Engineer: Our target, a helix-turn-helix domain from Pseudomonadota, offers a helical surface where nonpolar patches lie among charged and polar side chains. How does a nanobody cover the former while satisfying the latter?

The target: MIAGREVISSIEALMQARTLYRDANLTLGRLARRAGIPARQISGAINRTTGKNVSQYVNEFRIAEACQLLQSTDKPVAAIMFEAGFQTKSNFNREFRRVTGLSPVEWRQQKSGAA

The starting nanobody: QVQLVESGGGLVQAGGSLRLSCAVSGRTSSINNVGWFRQAPGKEREFVATIRWSDGSTLYADSVKGRFTISRDTAKNMVFLQMNSLKIEDTALYYCAVREGPITVLLGRSPFYLYWGQGTQVTVSS

Analyst: It starts out relying mostly on CDR3. All structures and binding effects here are computed, not measured. Numbering is sequential along each chain, rather than by an antibody scheme, and swaps are always in the binder.

Engineer: Take G101F/G108Q in CDR3. G101 has no steady contact, and the backbone of G108 hydrogen-bonds to target Q16. Is this variant likely to gain or lose affinity?

Analyst: Likely to lose a great deal, with no reliable pose. Added bulk may crowd the loop, but neither swap can be singled out.

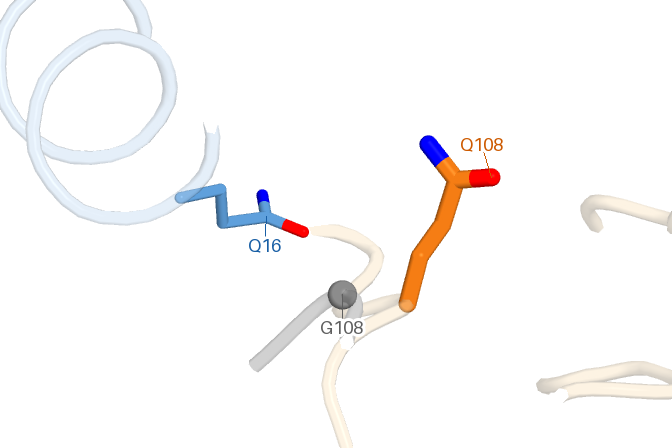
G108Q beside target Q16, with the old side chain gray, the new one orange and the target blue. The close-ups each come from a single predicted structure, whose polar contacts are dashed; the discussion ignores those that don't recur across predictions.

Engineer: G101I/L106Y/G108Y also changes L106, whose backbone bonds to target Q16. What's the verdict?

Analyst: Unfavorable: much weaker predicted binding, and no credible docking. Two tyrosines may be too much to fit near Q16.

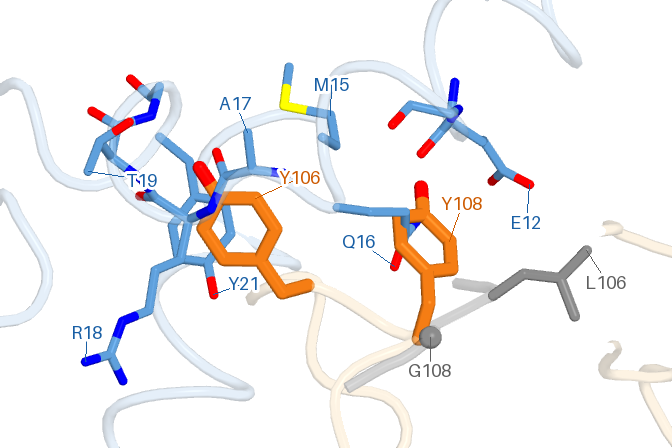
L106Y/G108Y laid onto the earlier pose, near target E12, Q16 and Y21.

Engineer: P102 in CDR3 rests against target T100 and W107. Is P102I harmful or helpful?

Analyst: Very harmful, the prediction says, and the pose becomes uncertain. Isoleucine is also nonpolar, so proline's ring shape or backbone restraint probably matters.

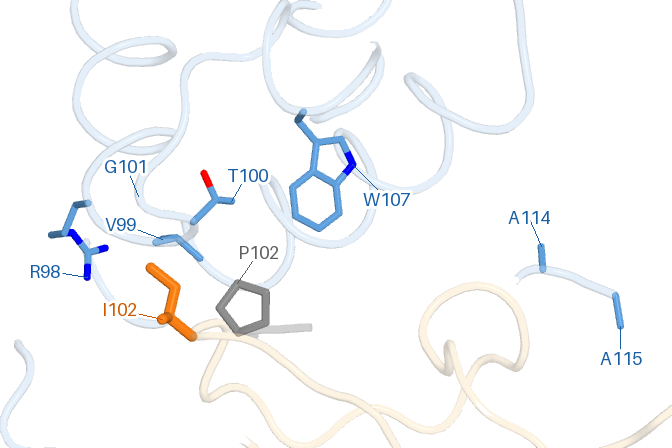
P102I near target V99, T100 and W107.

Engineer: In N33A/L107M/P111D, N33 of CDR1 has no steady contact, while CDR3's L107 and P111 touch target F61 and Q68 respectively. Does it raise, lower or preserve binding?

Analyst: It raises predicted binding and becomes the running best. M107 stays on F61, D111 adds hydrogen bonds to Q68, and A33 remains uninvolved. Those bonds may outweigh the lost packing of binder I103 on target V99 and binder F112 on target E65, though credit is shared.

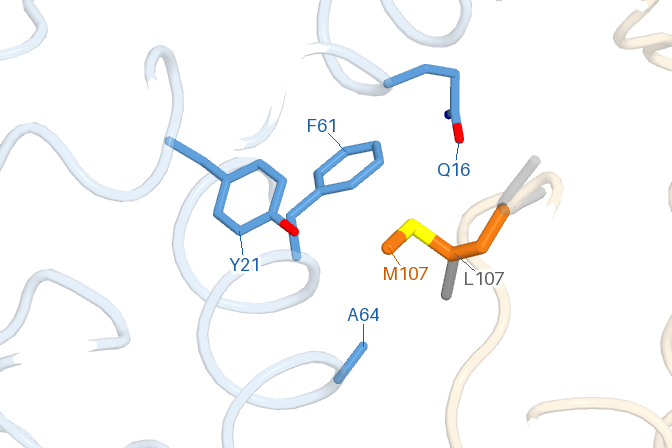
L107M among target Q16, Y21, F61 and A64.

Engineer: L106 now touches target E12 and bonds through its backbone to E12 and Q16; G108 still bonds to Q16. Any penalty from L106Q/G108Y?

Analyst: Yes, a large predicted penalty, with no dependable pose. Either losing leucine's packing or forcing in tyrosine could be responsible.

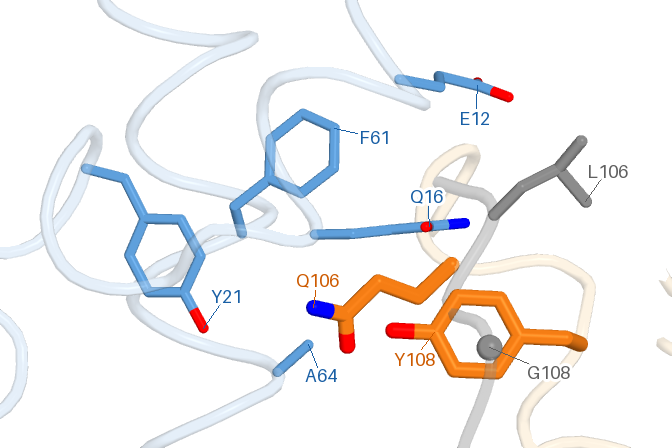
L106Q/G108Y near target E12, Q16 and Y21.

Engineer: R99N/R109G/L114D is all CDR3. Binder R99 and L114 have no steady contacts; R109 forms a salt bridge with target E65 but lies near target R18. Gain or loss?

Analyst: Likely a gain, and it is the new running best. G109 only grazes target Q16 and R18, and N99 and D114 engage nothing. However, binder D111 now pairs with R18, and F112 packs against R18 and E65. Removing a repelling positive charge plausibly frees R18, although that swap isn't isolated.

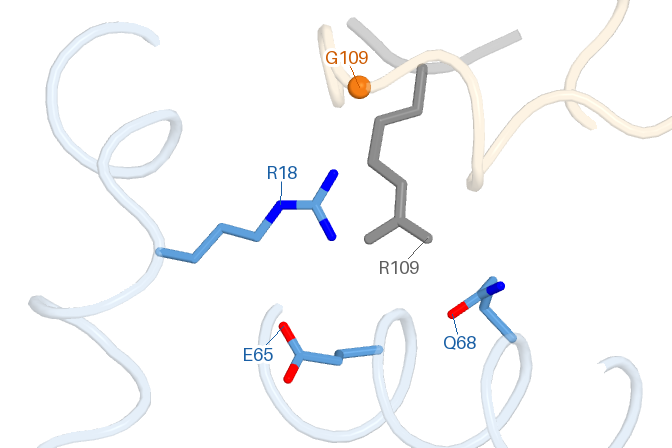
R109G near target R18, E65 and Q68.

Engineer: L59 in CDR2 lies against target A13 and Q16. What's the verdict on L59I?

Analyst: Unfavorable: weaker modelled binding. Isoleucine keeps both contacts and adds target S9 and E12, so the contacts don't explain the loss.

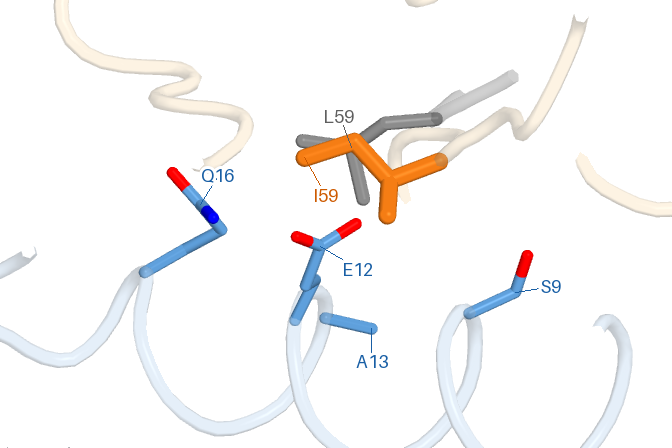
L59I beside target S9, E12, A13 and Q16.

Engineer: In CDR3, I103 touches target I63 and A64, M107 touches Y21 and F61, and F112 touches R18, A64, E65 and Q68. Is I103H/M107K/F112M harmful or helpful?

Analyst: Severely harmful, apparently, with no convincing pose predicted. Polar side chains on nonpolar surface and a missing aromatic ring could each contribute.

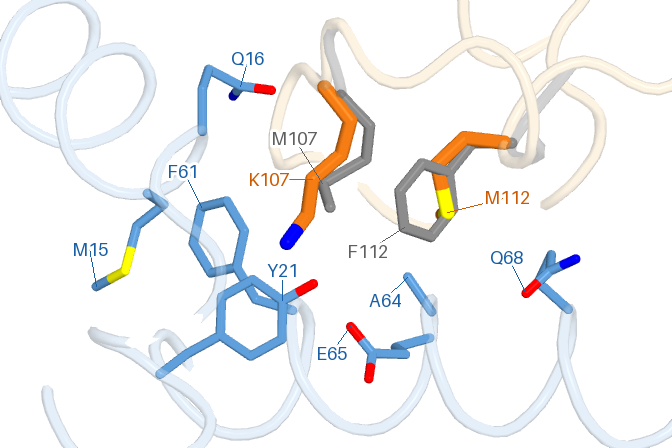
F112M/M107K laid onto the earlier pose, near target Y21, F61, A64 and E65.

Engineer: G108 has its backbone bond to target Q16, and Y115 of CDR3 has no steady contact. What does G108S/Y115V do to binding?

Analyst: It raises it in the model, and both swaps join the running best. S108 keeps the backbone bond, adds another hydrogen bond and packs on Q16. A small hydroxyl seems to suit that amide, though V115, still out of contact, might help indirectly.

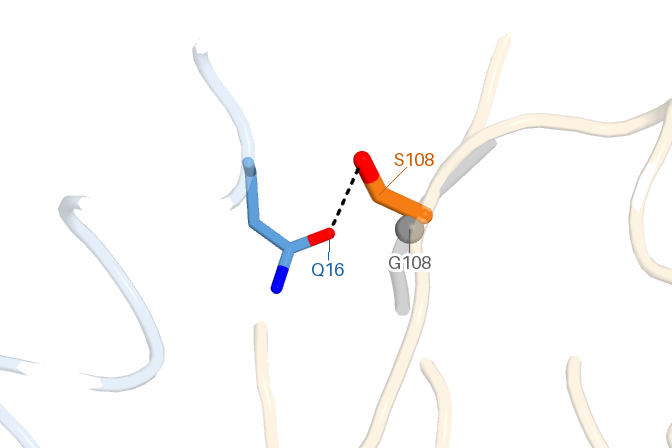
G108S beside target Q16.

Engineer: P102L/L106N/S108D alters the contacts with target T100, W107, E12 and Q16. Any penalty?

Analyst: Yes, a heavy one is predicted, and the binder finds no settled position. Losing proline could suffice, as P102I suggests, which leaves the other swaps unresolved.

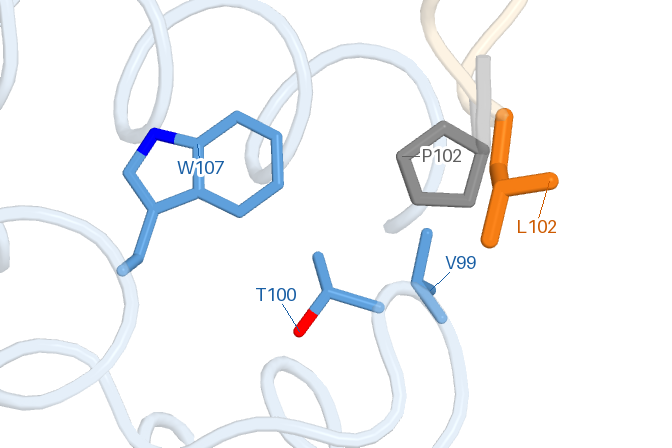
P102L laid onto the earlier pose, near target V99, T100 and W107.

Engineer: L106S alone replaces the leucine resting on target E12. Is affinity likely to rise or fall?

Analyst: Likely to fall sharply, with no trustworthy pose. Serine could make the same backbone bonds, so leucine's side chain probably holds this stretch in place.

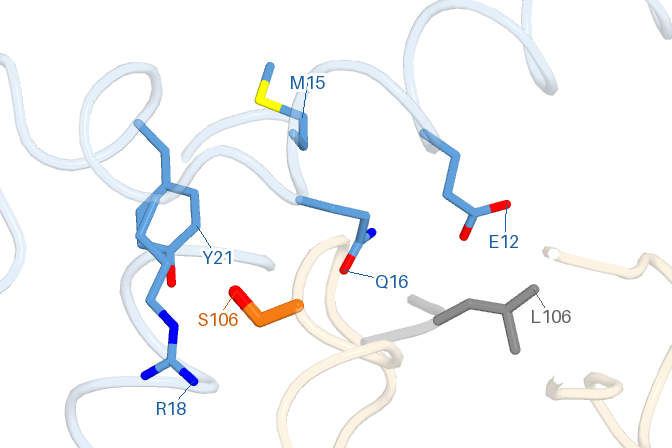
L106S laid onto the earlier pose, near target E12, M15 and Q16.

Engineer: Besides L106, L106V/G109K/D111Y changes G109, which skims target R18, and D111, which pairs with R18 and touches Q68. The verdict?

Analyst: Unfavorable: far weaker predicted binding. Y111 packs on target C67, Q68 and Q71 and hydrogen-bonds to C67 and W107, while K109 brushes Q68. But the salt bridge goes, V106 lacks the backbone bond to E12, and binder S108 loses its backbone bond and packing at Q16. The new contacts apparently cannot compensate.

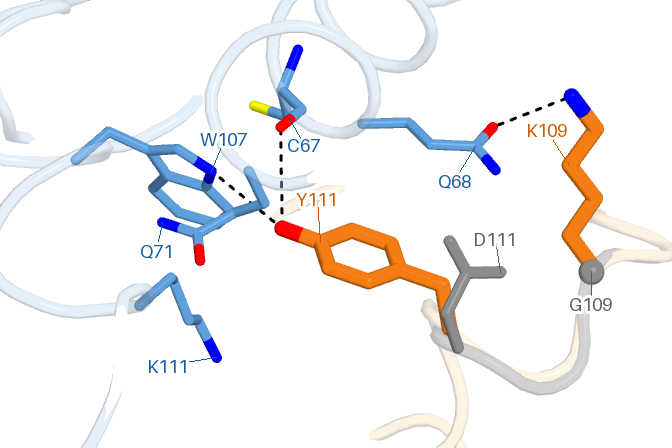
D111Y/G109K near target C67, Q68, Q71 and W107, with the old binder laid onto the new pose.

Engineer: F112 spans target R18, A64, E65 and Q68. Is F112E harmful or helpful?

Analyst: Very harmful by prediction, leaving the docking in doubt. Glutamate probably sacrifices broad packing while putting a negative charge beside E65.

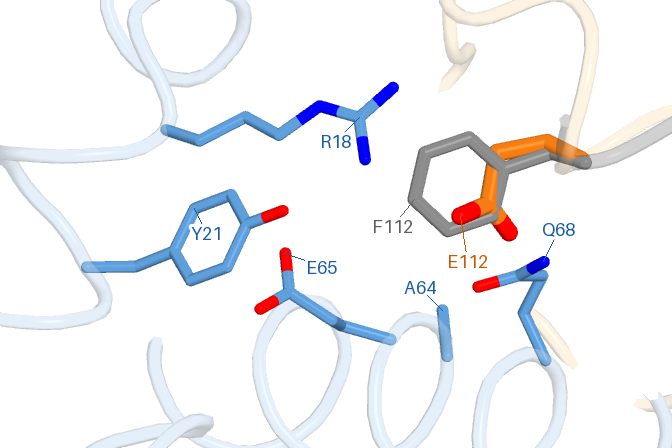
F112E laid onto the earlier pose, near target R18, A64 and E65.

Engineer: T104 in CDR3 hydrogen-bonds to target E60. Does T104K/F112M, which also replaces that ring, raise, lower or preserve binding?

Analyst: It lowers expected binding greatly, and no firm pose emerges. Lysine might complement E60, but its effect cannot be separated from losing phenylalanine.

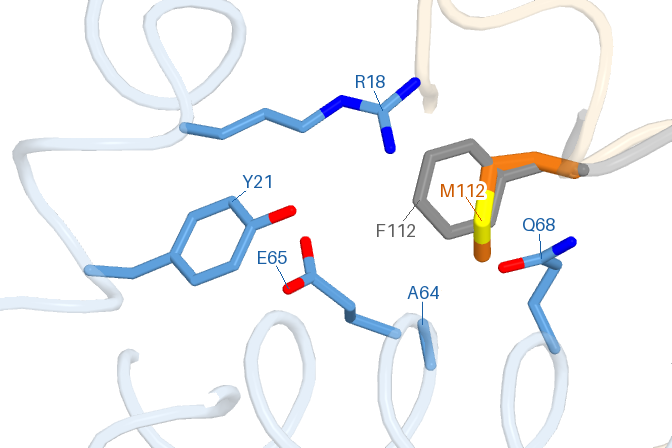
F112M laid onto the earlier pose, near target R18, A64, E65 and Q68.

Engineer: F112Y adds a hydroxyl to the same ring. Any penalty?

Analyst: Yes, a large one in the model. Y112 keeps target A64 and Q68 but leaves R18 and E65. Binder D111 loses its salt bridge and M107 loses target Y21, despite new backbone bonds from binder T58 and T104. The hydroxyl may displace the loop.

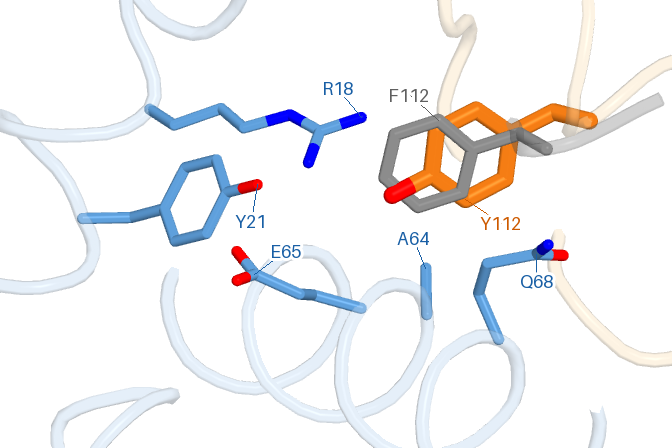
F112Y among target R18, Y21, A64, E65 and Q68.

Engineer: G101 still has no steady contact. Is G101L likely to gain or lose affinity?

Analyst: Likely to gain, and it becomes the running best. L101 packs on target A64 and W107, and binder T104 gains a backbone bond to target E60. Leucine probably fills vacant nonpolar space. The earlier phenylalanine and isoleucine here came with other swaps, so their own fit is unknown.

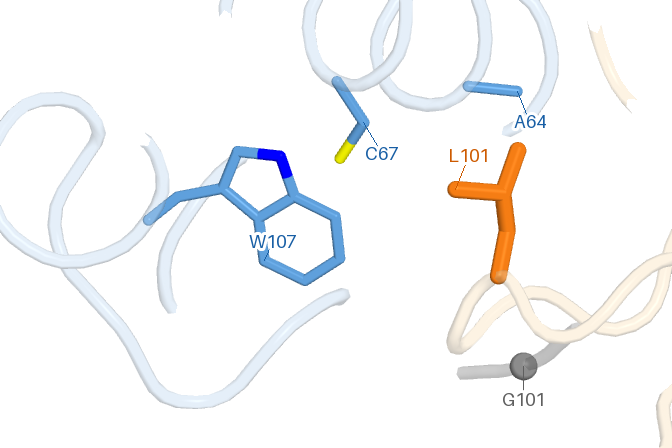
G101L near target A64, C67 and W107.

Engineer: T104 now bonds to target K52 and E60, P102 still rests on T100 and W107, and L106 on E12. What's the verdict on P102T/T104G/L106G?

Analyst: Unfavorable: much weaker predicted binding, without a secure pose. Stripping these side chains probably loosens the loop as well as removing contacts.

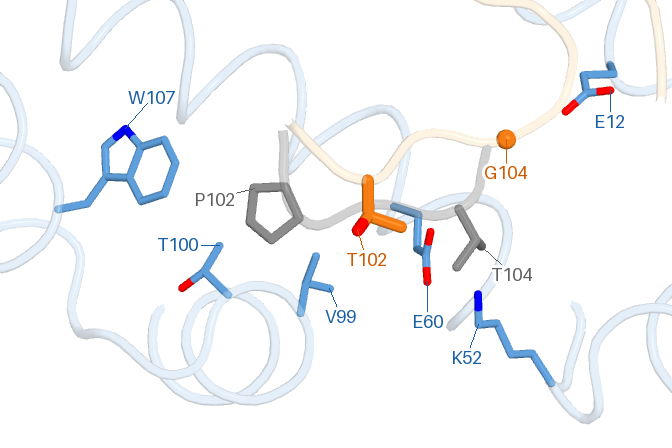
P102T/T104G laid onto the earlier pose, near target K52, E60, T100 and W107.

Engineer: Which design is best overall, and what does this target want?

Analyst: The one carrying N33A/R99N/G101L/L107M/G108S/R109G/P111D/L114D/Y115V, predicted to bind far better than the start, with a confident interface: QVQLVESGGGLVQAGGSLRLSCAVSGRTSSINAVGWFRQAPGKEREFVATIRWSDGSTLYADSVKGRFTISRDTAKNMVFLQMNSLKIEDTALYYCAVNELPITVLMSGSDFYDVWGQGTQVTVSS

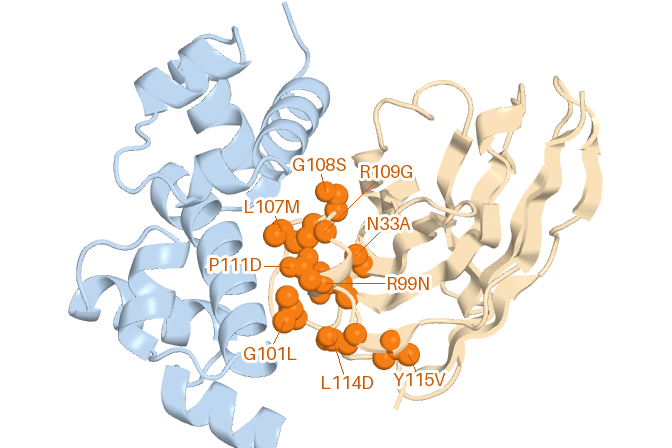
The final complex, target pale blue and binder pale orange, with side chains changed from the start as orange spheres.

Analyst: The predictions favor a nonpolar CDR3 core: binder L101 and P102 against target W107, I103 on A64, V105 and M107 on F61, and F112 across R18, A64, E65 and Q68. Binder L106 belongs against target E12, supported in CDR2 by R52 pairing with E12 and L59 touching A13 and Q16.

Around that core they favor short polar partners: binder T104 for target K52 and E60, S108 for Q16, and D111 for R18, with glycine at 109. Single swaps argue against replacing P102, L106 or F112, and against isoleucine at 59. Combined swaps suggest, less firmly, avoiding bulk at 108 and positive charge near target R18.